Mutating a helical minibinder against bacterial ribonuclease 3

The starting design is an 81-residue minibinder that lays its second helix across bacterial ribonuclease 3, an enzyme that cuts double-stranded RNA. The structures and binding outcomes described here all come from computation, not measurement.

Target sequence: MLSPQRQGETPYDFARRLGLTFKDPRLLVRALTHRSYLNEHPEALEDNERLEFLGDAVLDFLVGEWLYHHFPEMPEGDLTRLRAALVCRDQLAAFAHQIELHRALLLGHGEEANGGRNRPTTLSAAFEALVGALYLDQGIEAVRRFLLPLLEPAMERILEARLDEDPKSRLQEWAQAQGYRAPTYHILEVRGPDHAREFDIEVRIEGQPYGRGKGPSKREASKSAAADALRKLGLA

Starting binder: MSSSWDDRNMTLEEARENLKRIKRLQKRVARAERDVEGRLESGSDDEDSRRDLLDLDSALFTAEFLAEYFQLRIRRWEARQ

This is the structural model for those sequences.
């Protein structure tokens, strides 16, 4: 493909479709400009890499802030894991795909021919650059409004996957379906030095032992105990 | 494949009530732990006090999981509205 003539979308049409009105449209064009495009268009002033750097920081802040307020009882370690899931490369590439960012990317001919328009690393970087550009043009509140419709469904999918895949949650749901009280987790023994602890945990249902597990933390040992109970119940 | 759509026979209001009960239980367990720790510090380090502390830690750990579980269910329910 020797020409930028493609079934793509202009940066202006892209912003309009998303309801984004840039005060400085050059920021939007820059966010969509891959380095390969800059190499072929000497009139272009800058690729999106510095905007990506800024957008990464803005995303970490906004997602962290959002999680803090949505889960006031959640321990810091769990908040950190959720934030990582929401801002990892694959998730950001999925957000880019949802808004069809690939259609508006400015790529050089070689990069286009090599599949760059659909490359997850390229898409995630451009999404971060778009966030950086929006932040510079309109401030943090505009970015928050832009991100919220993307974050809510992604969080729902992450939470659903946790509930469906977590053996402790599965056992809880089984017990509820049987009319039983919630399973209880009993720490039978803790061994080893503080930096290499081993927990031995038993899960009980209606007071009866059903599963047992070991791990380097209460969380891991209890997951193992619940998984053991599910196997014994024929549910795994 | 998942049947999570049916909320597993629990309403949003029931989940909220369960979360309140769990938070109250956490406070009661924390108070009981302080009492047991006080006995141990006063030189009453016996097998019954050590077992009590382990049982209370187990109860607290169970309650922490349940609080997280119900909070996640409540948030999922609200997101579907």

Along that helix, binder L54, S58, F61 and T62 rest against the target strand running from T184 to I187. Binder F65 and Y69 meet the helical surface around target K168 and Q172, while binder R75 and R76 reach target F71 and E160, respectively. Every mutation is in the binder, and each variant is compared with its parent, the best design up to that point.

Q: What does E78->L do?

A: The modelled interface improves, and this variant becomes the parent. Neither side chain at this second-helix position touches the target consistently. Elsewhere, binder L72 gains contact with target L163, while binder Y69 loses its hydrogen bond to target E173. Leucine favors helices and removes a charge, but the contacts do not clearly explain the gain.

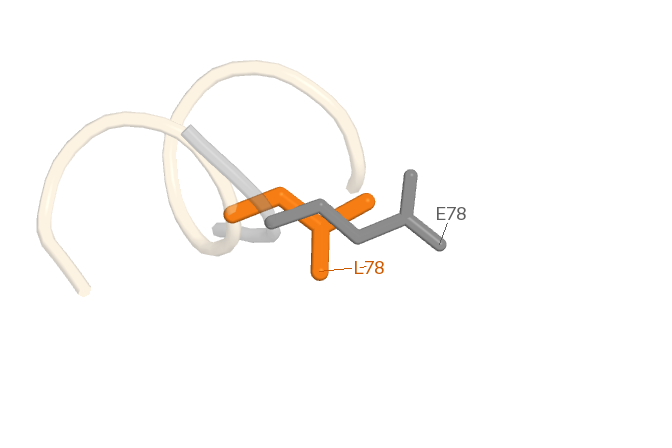
E78->L, with the old side chain gray and the new one orange; target residues, blue in these close-ups, are too distant to appear here. Throughout, dashed lines are the polar contacts of just the one model drawn; the description keeps to bonds found in a majority of the models.

Q: How does R80->K fare?

A: It performs about the same in silico and is not kept. Arginine, near the end of the second helix, only grazes target E156 and E160. Lysine keeps the positive charge and still brushes E156.

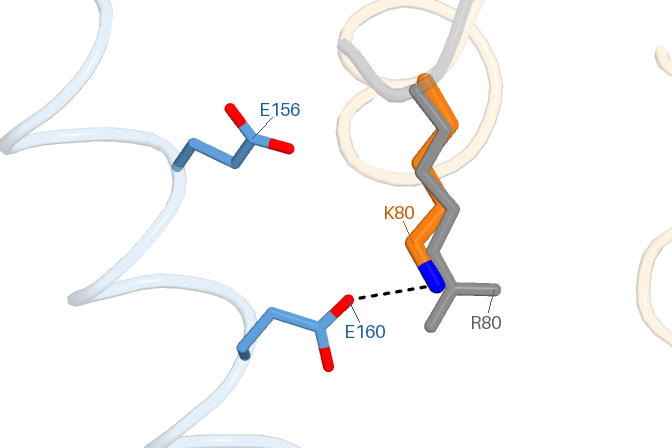
R80->K beside target E156 and E160.

Q: What happens with D57->I/L66->W/E68->F?

A: The modelled interface deteriorates sharply, so the parent stays. Binder D57 loses its salt bridge to target K218, and binder E68 loses those to target R162 and R219. Neither hydrophobic replacement finds a steady partner. The new tryptophan leaves target A182 for a patch including target W66, F71 and M155. The pose shifts, pulling binder Y69 off target S169, Q172 and E173. Lost charge pairing and added bulk are both plausible causes.

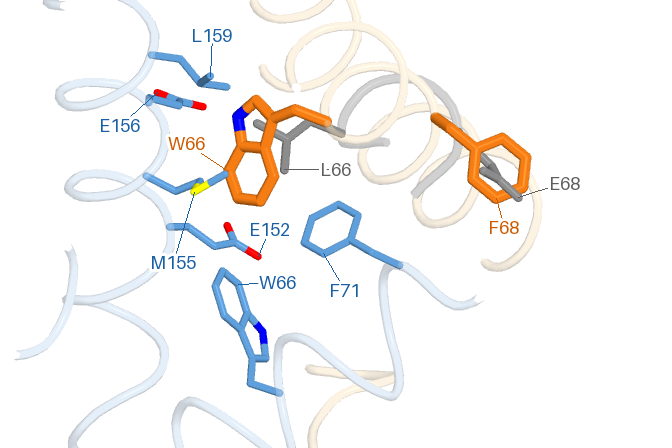
L66->W/E68->F near target W66, F71, M155 and L159, with the old binder laid onto the new pose.

Q: What about K23->R, in the first helix?

A: Predicted binding is essentially unchanged, and the lysine stays. Both residues form a salt bridge with target E73, so either positive side chain seems to serve.

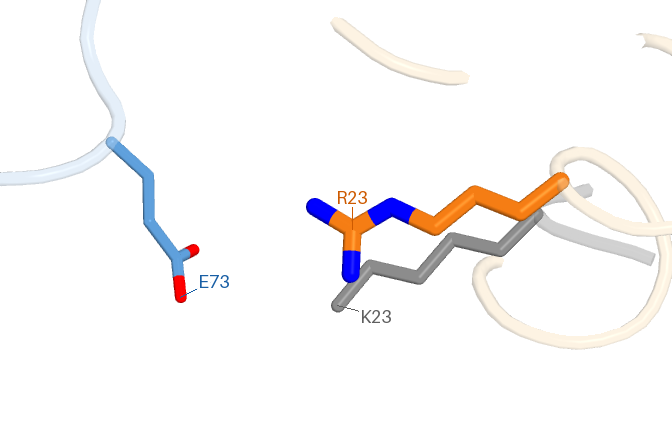
K23->R beside target E73.

Q: What is the effect of F61->M?

A: This variant outperforms the parent in silico and replaces it. Phenylalanine sits against target Y185, K218 and S222. Methionine gives up S222, keeps the others and reaches target I187 and I201, suggesting that a flexible hydrophobic chain fits these strand residues better than a rigid ring. Nearby, binder F65 gains contact with target S169, and binder L66 with target Q172.

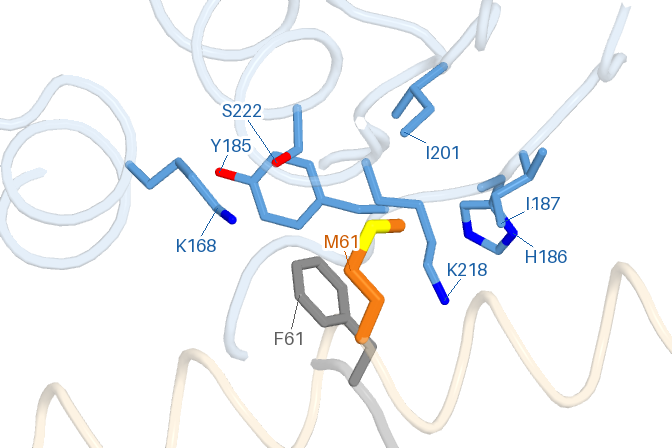
F61->M among target Y185, I187, I201, K218 and S222.

Q: Does S3->E make a difference?

A: The modelled interface holds level, and the mutation is set aside. Position 3 lies in the binder's N-terminal loop, where neither residue makes lasting contact with the target.

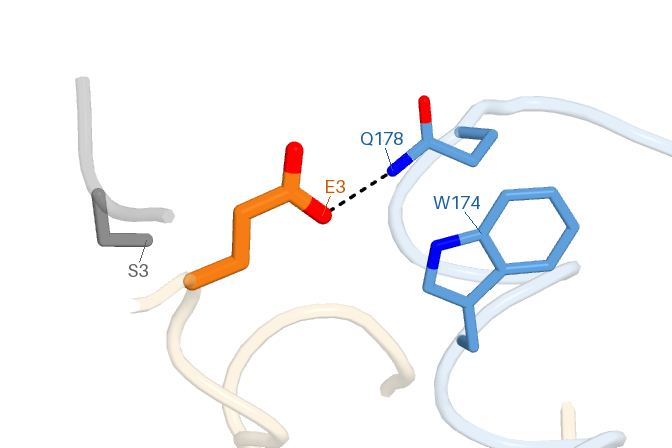
S3->E with target W174 and Q178, the old binder laid onto the new pose.

Q: How does L54->M/M61->K/R73->Q compare?

A: It is predicted to impair binding severely and is dropped. The variant cannot be placed reliably on the target, so its contacts are unknown. In the parent, binder L54 touches target I187, M61 occupies the largely hydrophobic site beside it, and R73 pairs with target E173. Lysine at 61 would put a charge among greasy side chains and near target K218. That is a likely problem, though the other mutations may contribute.

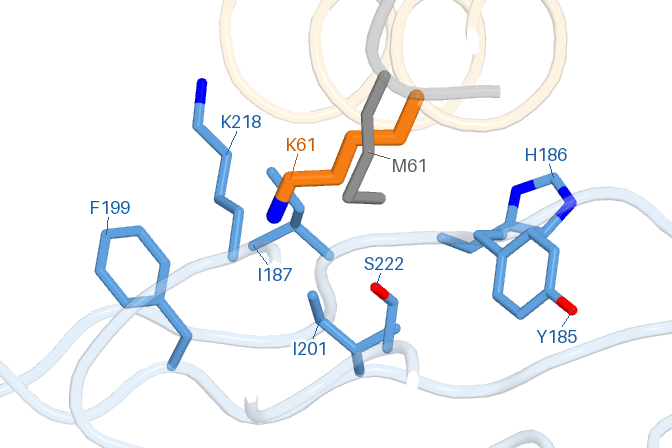
M61->K near target Y185, I187, I201 and K218, with the variant laid onto the earlier design's pose.

Q: What comes of R51->M/L66->A/L72->I?

A: The variant underperforms in silico, leaving the parent in place. Binder R51 only skims target I187 and L188, and methionine makes no steady contact. Alanine at 66 loses leucine's contacts with target Q172 and A182. Isoleucine at 72 keeps target L159 but trades R162 for L163. Shortening residue 66 may matter most, but it is not tested alone.

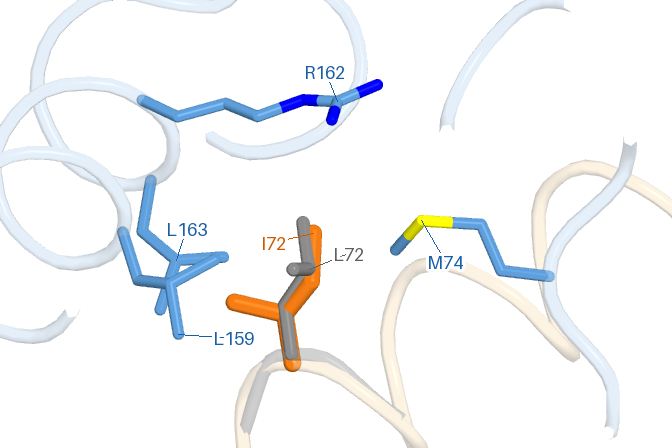
L72->I among target M74, L159, R162 and L163.

Q: What does reversing a charge with R75->D do?

A: There is little predicted change, and arginine is retained. It hydrogen-bonds to target H70 and lies against F71 and L159, whereas aspartate touches target F71 and M74. New contacts from binder A79 to target M155 and binder R80 to target E156 may offset the losses.

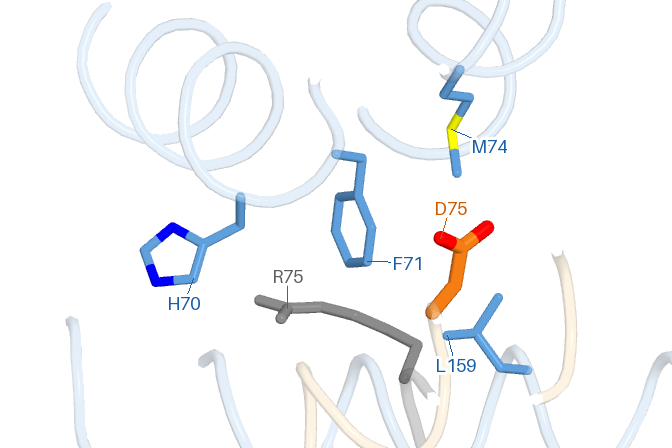
R75->D near target H70, F71, M74 and L159.

Q: How does S3->E/F65->T/R76->I turn out?

A: It is predicted to improve binding, and all three mutations pass into the new parent. Binder F65 rests against target K168, S169 and Q172. The smaller threonine instead hydrogen-bonds to K168 and touches Y185. Isoleucine at 76 gives up arginine's salt bridge with target E160 but stays against E160 and L163 and adds L159, a suitable neighbor for a hydrophobic side chain.

The pose shifts too. Binder R75 now pairs with target D78, and the backbone of binder L78 hydrogen-bonds to target H70. Binder E3 still has no steady contact and was neutral alone, so the gain probably comes from position 65, position 76 or both.

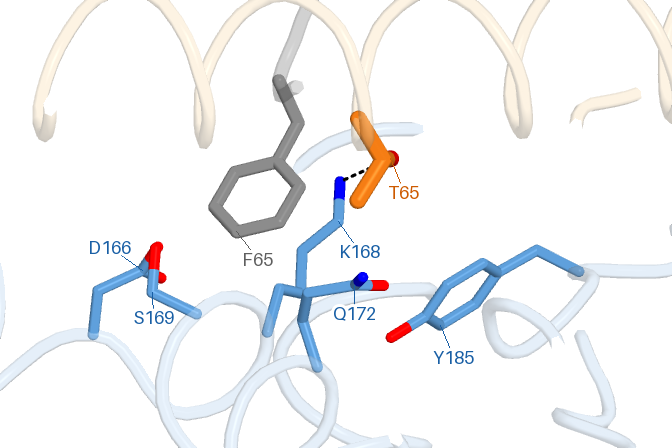
F65->T among target K168, S169, Q172 and Y185.

Q: What happens with E3->N/R75->A/A79->F?

A: The variant matches the parent in silico and is not adopted. Position 3 remains free of steady contacts. Alanine at 75 loses the salt bridge with target D78 but still touches F71 and L159. Phenylalanine at 79 reaches target W66, E152, M155 and L159, where alanine met E156. Gains and losses may cancel.

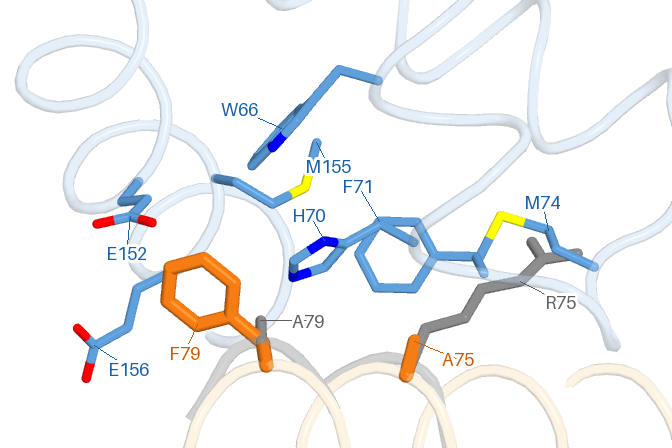
R75->A/A79->F near target W66, F71, E152 and M155.

Q: And E13->A?

A: The modelled interface is no better or worse, so glutamate stays. Neither residue at this first-helix position engages the target.

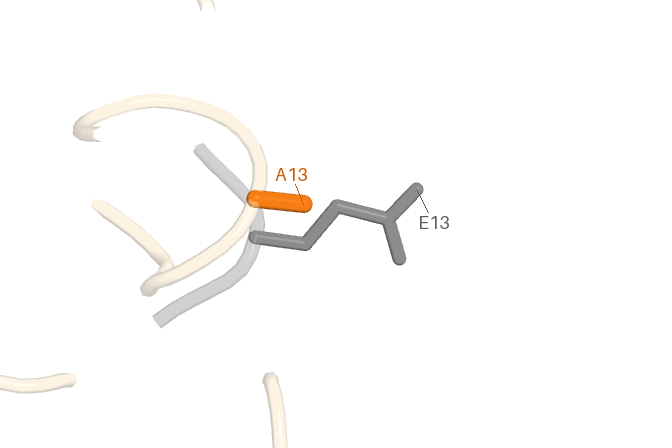
E13->A, with no target residue near enough to draw.

Q: What does R75->D do in the current parent?

A: Predicted binding again holds steady, and the parent stands. Aspartate keeps contact with target F71 but loses M74, L159 and the salt bridge to D78. The contacts do not explain why this costs so little, but the salt bridge appears dispensable.

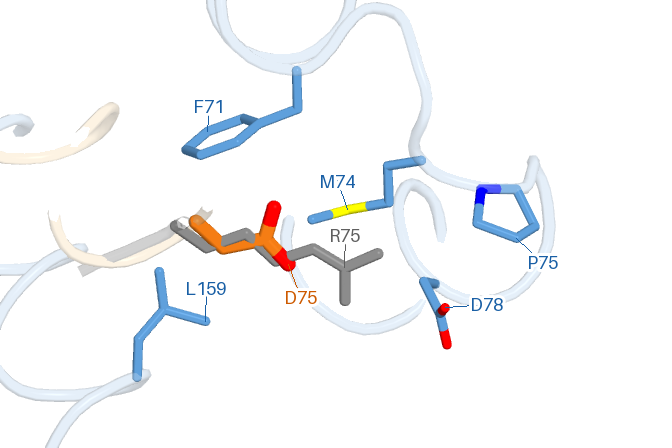
R75->D near target F71, M74, D78 and L159.

Q: How does M10->P fare?

A: It ties with the parent in silico and is left out. Proline restricts the backbone, but this is a loop position where neither residue steadily touches the target.

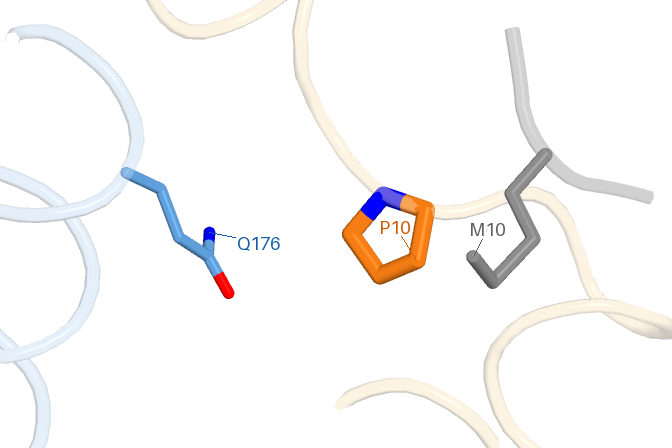
M10->P with target Q176.

Q: What is the effect of S4->A?

A: The modelled interface stays about the same, as does the parent. Removing this loop residue's hydroxyl neither breaks nor creates a steady target contact.

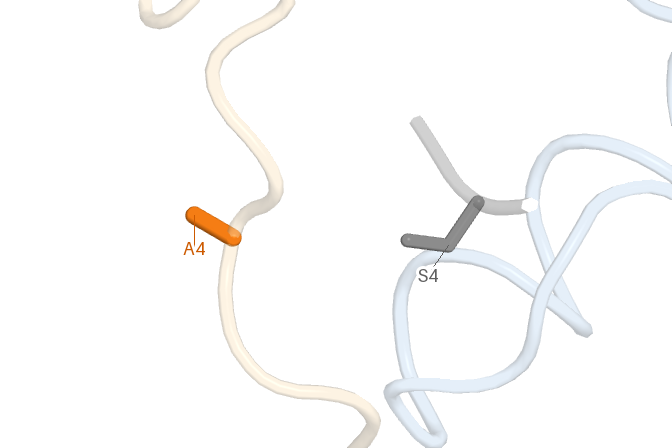
S4->A with the old binder laid onto the new pose and no target residue in range.

Q: What about D7->A?

A: No real change in binding is predicted, and it is not carried forward. Aspartate in this loop has no steady partner, and alanine only brushes target E173 and Q176.

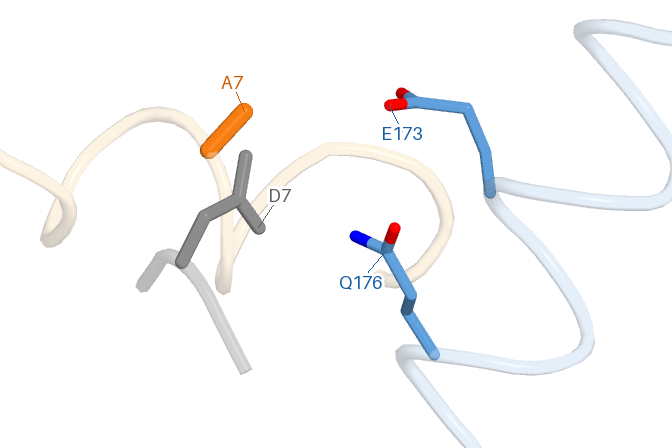
D7->A near target E173 and Q176.

Q: How does E3->Q/Y69->R/L78->G compare?

A: It underperforms by a wide margin in silico and is discarded. Position 3 still makes no steady contact. Binder Y69 spans target L163, S169, Q172 and E173, hydrogen-bonding to E173. Arginine keeps only Q172 and a hydrogen bond to S169. Glycine at 78 loses contact with target H70 and F71 and may loosen the helix. Binder T65 also comes away from target Y185. Losing the ring, the leucine or both probably accounts for the decline.

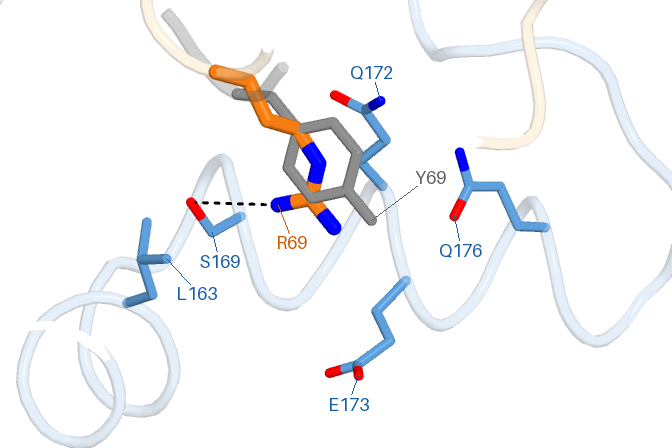
Y69->R among target L163, S169, Q172 and E173.

Q: What does S2->Y do?

A: The variant is on a par with the parent in silico and is not kept. Like serine, tyrosine finds no steady target contact from the N-terminal loop.

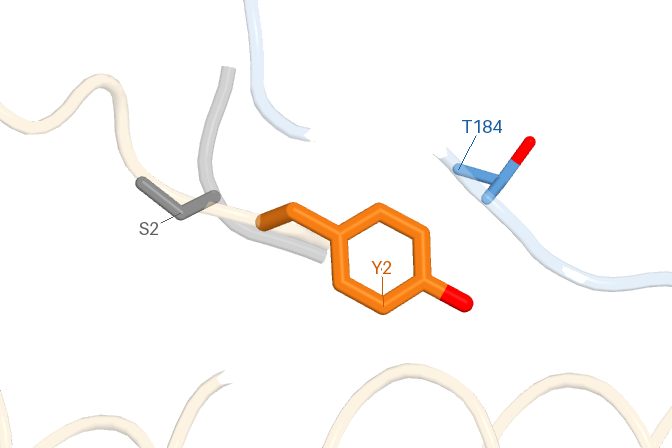
S2->Y with target T184.

The best design overall carries S3->E/F61->M/F65->T/R76->I/E78->L. It far outperforms the starting design in silico, and its interface is predicted with confidence.

Final binder: MSESWDDRNMTLEEARENLKRIKRLQKRVARAERDVEGRLESGSDDEDSRRDLLDLDSALMTAETLAEYFQLRIRIWLARQ

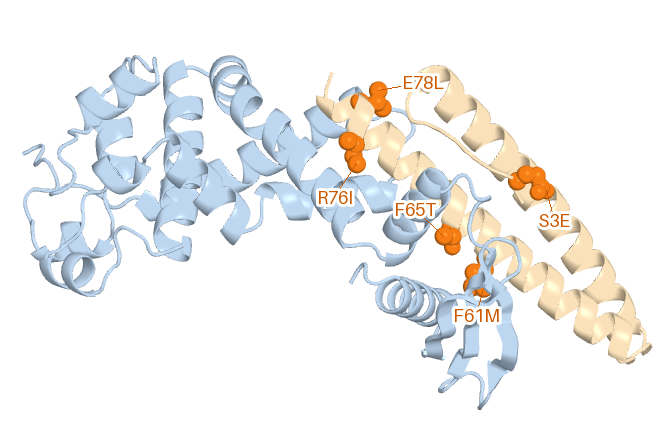
The final complex, with the target pale blue, the binder pale orange and side chains that differ from the start as orange spheres.

The predictions favor a binder whose second helix carries the interface. At the target's strands, they favor flexible, hydrophobic methionine at binder position 61, reaching target Y185, I187 and I201. Binder L54 lies alongside, and S58 and T62 hydrogen-bond to the target backbone. Further on, the best design puts small, polar T65 against target K168, L66 against target Q172 and A182, and aromatic Y69 across target L163 to E173. Hydrophobic binder L72 and I76 cover target L159 and L163, and leucine is preferred to glutamate at binder position 78. Around these contacts, acidic binder D57 pairs with target K218, E64 and E68 with target R219, and basic binder R73 with target E173.

The predictions argue against lysine at binder position 61, hydrophobic replacements at 57 and 68, tryptophan or alanine at 66, arginine at 69 and glycine at 78, although each of these warnings comes from a combined variant. Binder position 75 tolerates very different side chains, and the single mutations tried in the N-terminal loop and first helix make little predicted difference.